User: How does this starting minibinder sit on its target, a UVR domain-containing protein from Acidobacteriota?

Target: MRQGGSKEPSIQLAGGPSAEQAAQQRNAINQLLGVSDQNLKRAADMQLSAAQQDTVSQTRQFMEQSKAAMAAGDFERARTFAWKAQLLSEDLAKPEK

Starting design: VLSRDDIRDILEIARIFARNAAREARENPDNPDAIAEAARRRFRILARLARRFRRRRRRRRRQ

Here is the predicted structure of the unmutated complex.
């Protein structure tokens, strides 16, 4: 015997995803992407090794995947991609602390 | 605890770091100070990753 009813994504939470909630999630994800963007801009003023150039390329790819997921409304994936981009971009940045 | 997706994400970053370290060792084999600095930098990033999982899991329990 199979539970068919719970397989459908038919449950809407009170207040469900609204344009306002989507905008708030986009703003949070854009803040994460902003960290990566700042690190890439700082790295652009540097002479990069081939390994660093690869890291820049992978960071940009994660940022693009984050933006694509955000446009599709998949904010969990978008946040994960933005988080991966941030971690990679920090390999380029020189931490002050 | 860690989800399967969290573990996959950690391994993806670690794989990228390992690939970068191998390439840097190939390109600058005679510079142990640069190799050590890169390792310290990557260790700090991984430590921040561990704190992120701790915050997601424990932020309401540690108080």

Model: It lays two helices across a helical face of the target. From binder helix 1, I13 and I16 pack around target L88, while D9 and E12 form salt bridges with target K84. From helix 2, L49, R52 and F53 gather on target W83, I45 meets target L87, and R41, R42 and R48 pair with the target's acidic E90 and D91. Every structure and binding outcome here is computed, with none measured. Each round is compared with the baseline, the best design so far, and swaps always name binder residues.

User: What does D5Q+E37R do?

Model: Predicted binding is much stronger, and both swaps enter the baseline. Neither position has a steady target contact before or after, so direct contacts don't explain the gain. Elsewhere, a few contacts go, while binder R56 gains a salt bridge with target E76, and binder I13 and F53 reach target F62 and T80, respectively. The more positive binder may settle differently.

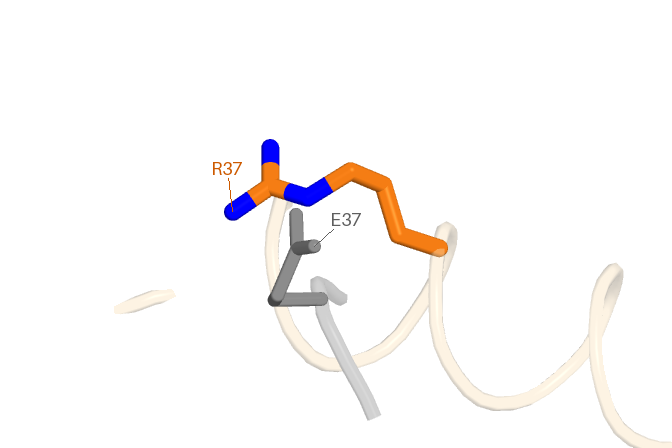
E37R, with the old side chain gray and the new one orange; target residues, blue in close-ups, are too distant to appear here. The close-ups each come from a single predicted structure, whose polar contacts are dashed; some don't hold up in repeat predictions, and the text doesn't count them.

User: What about R52F in helix 2?

Model: It makes a far poorer predicted binder. The phenylalanine still lies against target W83 but cannot make arginine's hydrogen bond to target Q86. Binder F53 also loses target W83, and binder R56 its salt bridge, suggesting that the rigid ring unsettles its neighbours.

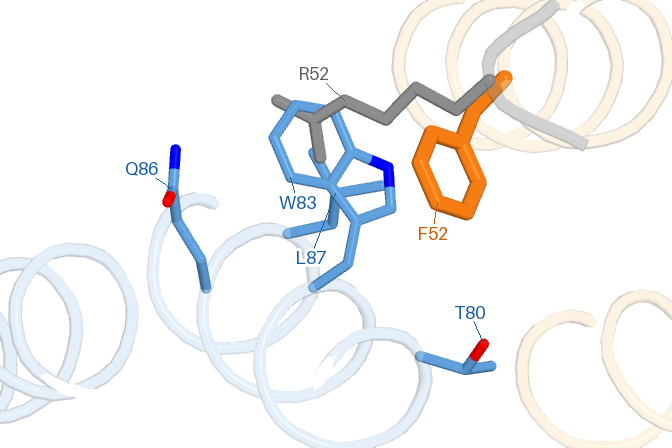
R52F beside target T80, W83, Q86 and L87.

User: And I13W+R23Y, both in helix 1?

Model: Predicted binding is much weaker, and the variant cannot be placed reliably. In the baseline, binder I13 fits among target F62, K84 and L88, and binder R23 pairs with target D54. Tryptophan may be too bulky, and tyrosine lacks the charge, but their effects can't be separated.

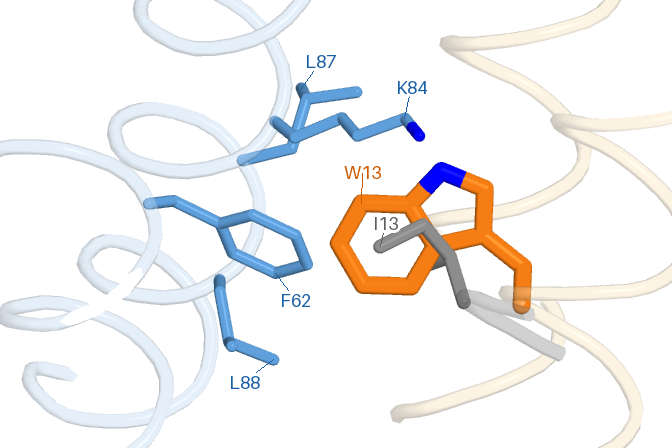
I13W with target F62, K84, L87 and L88.

User: How does I16Y+E27D+R42Y+R48E fare?

Model: This is a much poorer predicted binder, with no dependable binding position. Binder E27 is peripheral, but I16 packs against target Q58, F62 and L88, and binder R42 and R48 pair with target D91 and E90. Enlarging a central side chain while removing one positive charge and reversing another plausibly spoils both shape and charge matching.

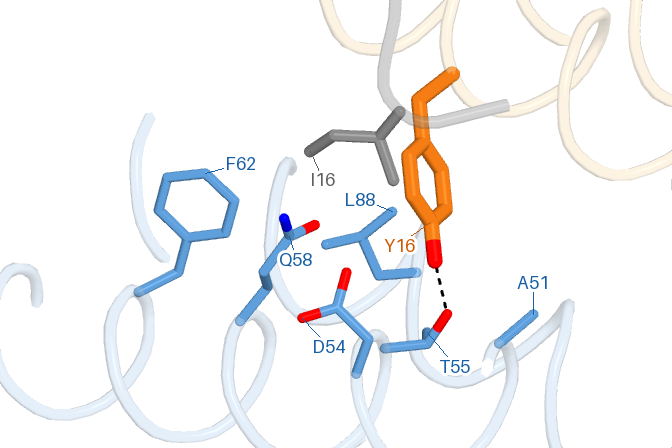
I16Y among target residues including Q58, F62 and L88.

User: What happens with I13W+F17I+F53M+R60K?

Model: Predicted binding weakens sharply, and the new contacts are uncertain. The swaps alter binder I13 and F17 around target L88, binder F53 on target T80 and W83, and binder R60, which pairs with target E76. Tryptophan at 13 is again a suspect, though again it has company.

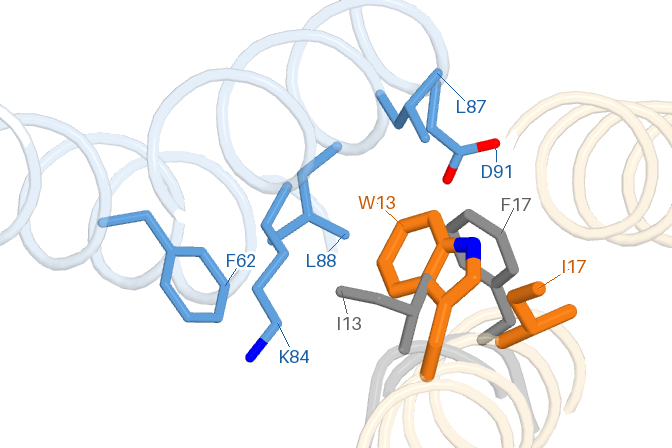
I13W+F17I overlaid on the baseline pose, with target F62, K84, L87, L88 and D91.

User: What about E12K+R42M?

Model: The result is a far poorer predicted binder that finds no convincing pose. Binder E12 normally pairs with target K84, so lysine would put like charges together. Methionine at binder 42 cannot keep the salt bridge to target D91. Either change could be responsible.

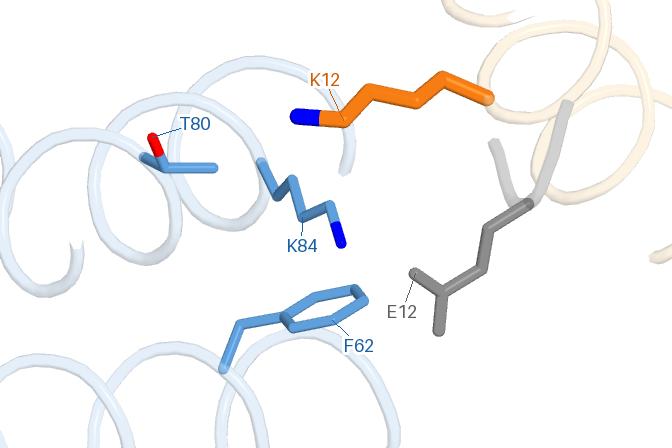
E12K overlaid on the baseline pose, near target F62, T80 and K84.

User: And L49F alone?

Model: Predicted binding is weaker. Leucine and phenylalanine both contact target W83 and L87, but binder R56 loses its salt bridge to target E76, and binder N20 leaves target A51. The larger ring may shift the binder without reaching any new partner.

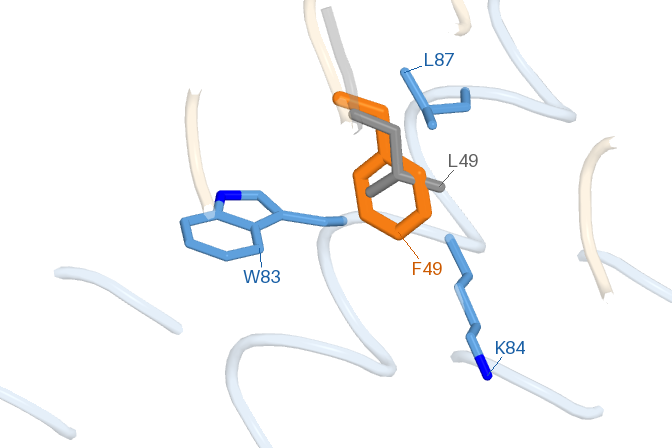
L49F with target W83, K84 and L87.

User: How does E12W+I13V+R56H+R60L turn out?

Model: It is a much poorer predicted binder. Binder W12 spreads over target F62, K84 and L88 at the expense of a salt bridge, while V13 leaves those residues for target W83. In helix 2, both salt bridges to target E76 vanish, though binder H56 hydrogen-bonds to target R79. The new contacts apparently don't repay the losses.

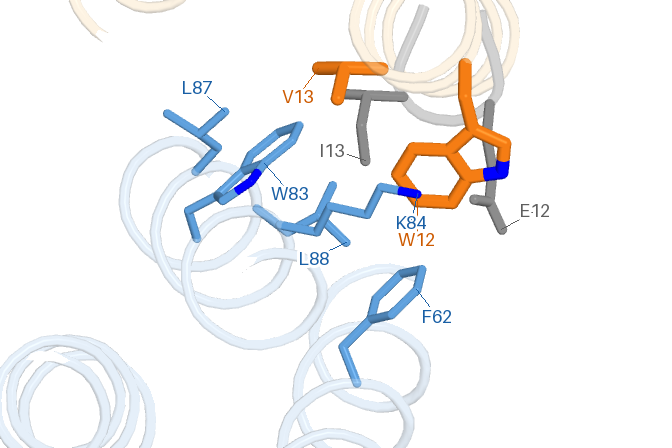
E12W+I13V with target F62, W83, K84, L87 and L88.

User: What does R56K do?

Model: Predicted binding is far weaker. Binder R56 forms a salt bridge with target E76 and hydrogen-bonds to its backbone and to target T80, whereas lysine holds no steady contact. Binder F53 also slips off target T80. Since the charge is unchanged, arginine's branched head, able to donate several hydrogen bonds in one plane, seems to be what matters.

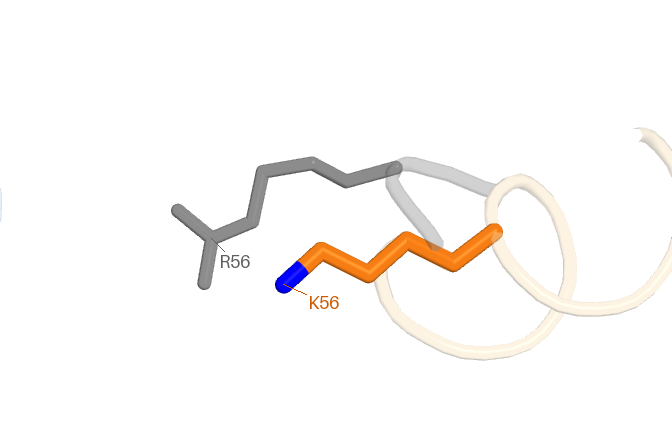
R56K with the old binder overlaid on the new pose, and no target residue near enough to draw.

User: And R42W?

Model: That gives a far poorer predicted binder, whose placement is uncertain. Tryptophan cannot replace the salt bridge from binder R42 to target D91. This swap isolates the position, and together with the earlier tyrosine and methionine variants it suggests that target D91 needs a positive partner here.

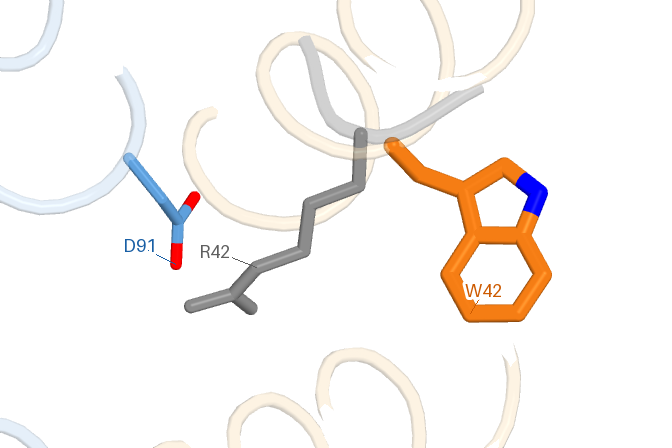
R42W overlaid on the baseline pose, beside target D91.

User: What about I45L?

Model: Predicted binding becomes much stronger, so L45 joins the baseline. Isoleucine at this helix 2 position packs against target L87; leucine keeps that contact and also reaches target E90. Leucine branches farther from the backbone and generally suits helices better, so both fit and helix stability may contribute.

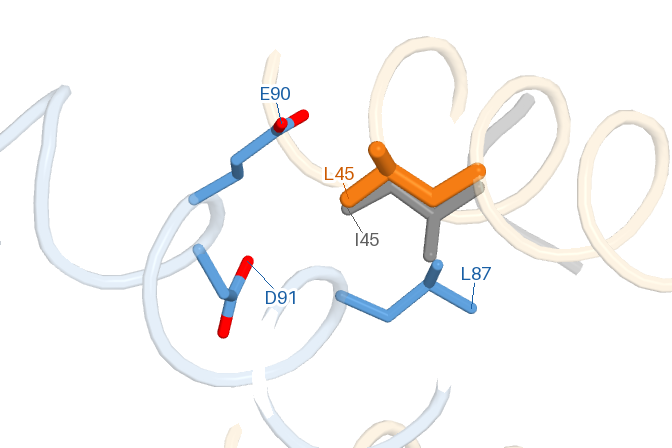
I45L with target L87, E90 and D91.

User: How does E12M+F17P+L45Y+F53Y compare?

Model: It is a much poorer predicted binder, without a trustworthy pose. Proline removes the binder F17 ring from target L88 and D91 and probably distorts helix 1. Binder E12's charge also goes, and tyrosines add bulk and polarity at positions facing target L87 and W83, so no single swap can be blamed.

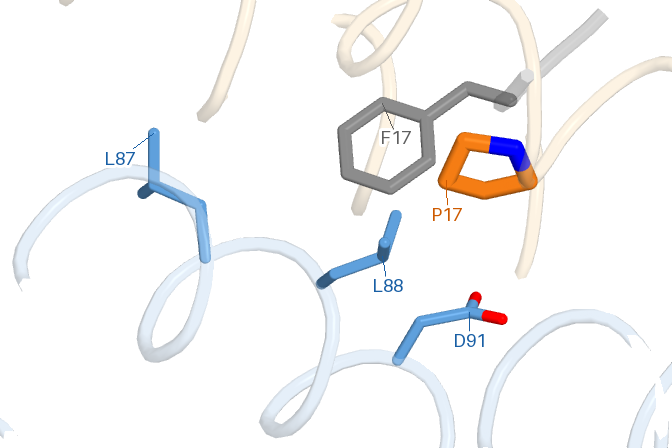
F17P beside target L87, L88 and D91.

User: What happens with I13L+N20S+R52L+R55E?

Model: This is a better predicted binder, and all four swaps carry forward. Binder L13 keeps target L88 and trades target F62 and K84 for L87. Binder S20 gives up the hydrogen bond to target T55, and position 55 of the binder stays out of contact. Binder L52 stays on target W83 without the bond to target Q86, so losing that bond probably doesn't fully explain R52F. Which swap helps is unresolved.

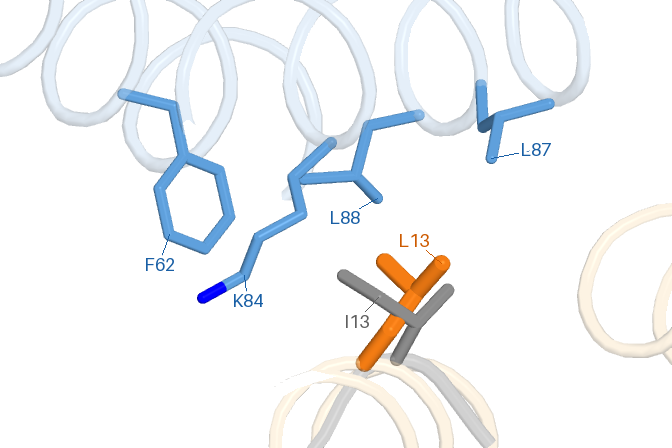
I13L with target F62, K84, L87 and L88.

User: And I16L+F53Y?

Model: Predicted binding is much weaker. Binder L16 retains target Q58 and F62 but loses L88. Binder Y53 keeps target T80 and W83, yet nearby binder R56 loses its packing and backbone hydrogen bond with target E76. Altered branching or the added hydroxyl could be the cause.

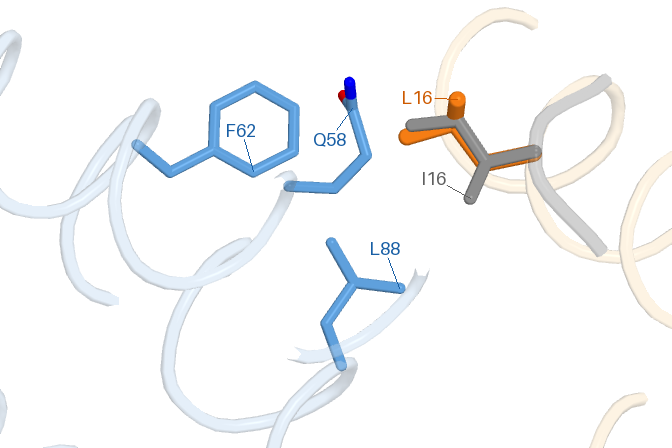
I16L with target Q58, F62 and L88.

User: What does F17K+R37N do?

Model: It yields a far poorer predicted binder with no reliable placement. Binder R37 only grazes target K97, whereas binder F17 lies against target L88 and D91. Losing that ring is the likelier cause, even though lysine could in principle pair with the aspartate.

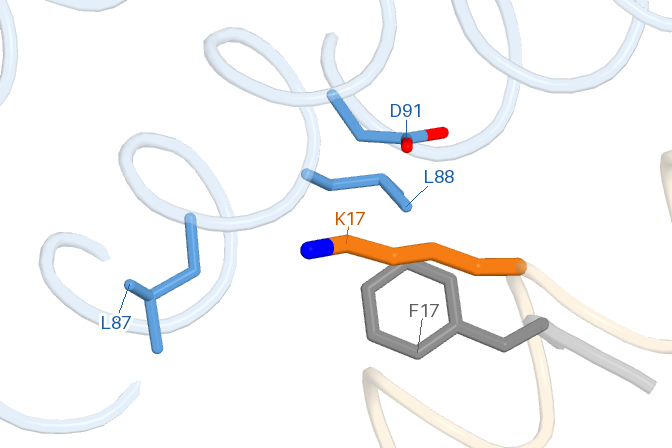
F17K beside target L87, L88 and D91.

User: How about D9E+R48N+L49W+L52F?

Model: Predicted binding is far weaker. Binder E9 preserves the salt bridge to target K84, but binder N48 loses the one to target E90. Binder W49 and F52 both touch target W83, while positions 48 and 49 let go of target L87. Lost charge pairing and aromatic crowding are both plausible.

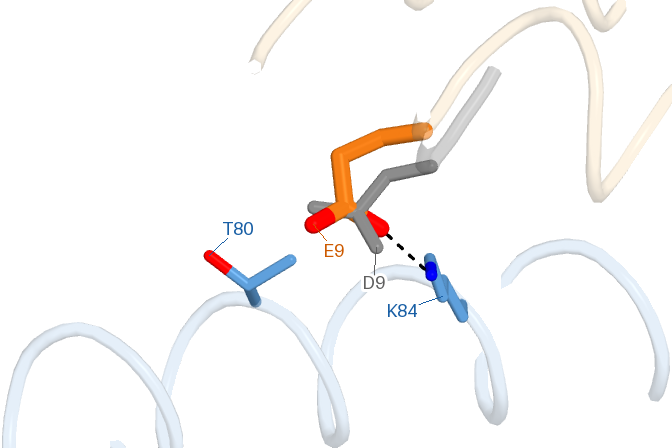
D9E with target T80 and K84.

User: And D9N+E12Y+E27P+A38V?

Model: The variant is a much poorer predicted binder, and its contacts can't be assigned. Both binder acids that pair with target K84 become neutral, which may be costly. Binder E27 and A38 have little or no target contact, though proline could disturb helix 1.

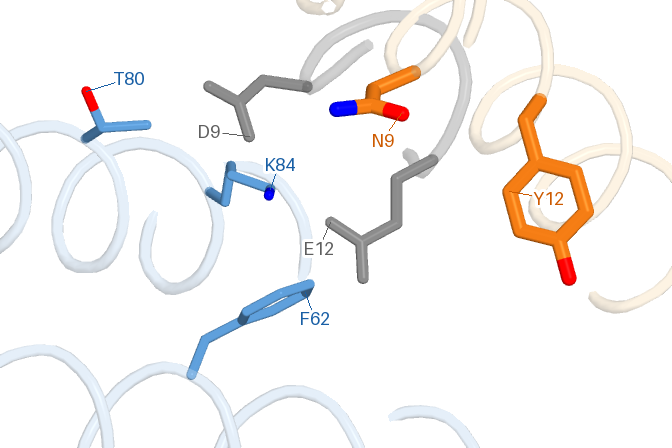
D9N+E12Y overlaid on the baseline pose, with target F62, T80 and K84.

User: What comes of R19N+A38F?

Model: Predicted binding is about the same, so the baseline stays. Binder R19 only brushes target Q58, and asparagine makes no steady contact. Binder F38 newly reaches target P95, but binder R41 loses its salt bridge to target D91. The gains and losses may cancel.

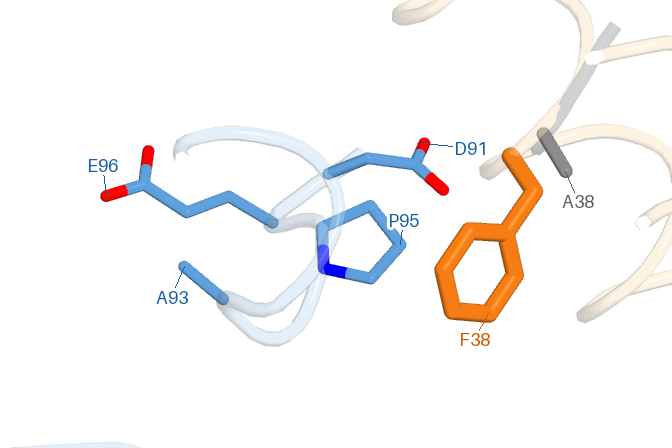
A38F with target D91, A93, P95 and E96.

User: What about S20N+R37E+E55R+R57N?

Model: Predicted binding is weaker. Binder N20 recovers its hydrogen bond to target T55, but binder R56 loses its bond to the backbone of target E76. Binder 37 turns acidic and no longer skims target K97, while binder 55 and 57 remain out of contact. The contacts don't single out a cause.

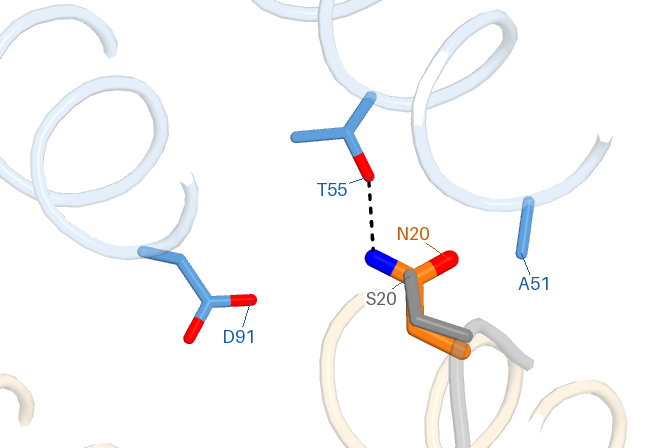
S20N with target A51, T55 and D91.

User: Which design is best overall?

Model: The strongest predicted binder carries D5Q+I13L+N20S+E37R+I45L+R52L+R55E. Its predicted binding is far stronger than the starting design's, and its interface is modelled with confidence.

Final design: VLSRQDIRDILELARIFARSAAREARENPDNPDAIARAARRRFRLLARLARLFRERRRRRRRQ

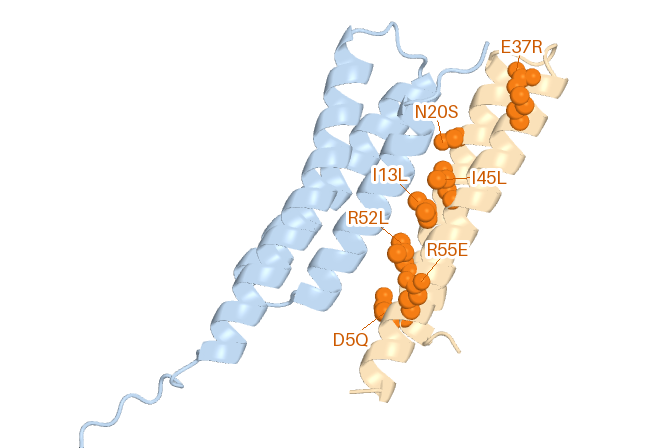
The final complex, with the target pale blue, the binder pale orange and side chains that differ from the start as orange spheres.

User: What does this target want from a binder?

Model: The predictions favor a closely fitted hydrophobic centre. Binder L13, I16 and F17 cover target L88, binder L45 and L49 cover target L87, and binder L49, L52 and F53 surround target W83. Medium aliphatic side chains suit most of these positions, with phenylalanine at 17 and 53. Leucine at 45 is the only gain traced to a single swap.

Around that centre they favor complementary charges: acids at binder 9 and 12 for target K84, and arginines at binder 41 and 42 for target D91, at 48 for target E90, and at 56 and 60 for target E76. The evidence is clearest for binder R42 and R56, and at 56 even lysine falls short. Binder Q5 and R37 are favored as a pair despite little direct contact.

The predictions argue against aromatic rings at binder 49 or 52 and against giving up those charge pairs. Less certainly, because the swaps come in groups, they also disfavor tryptophan at 13, replacing I16, F17 or F53, and putting proline into helix 1.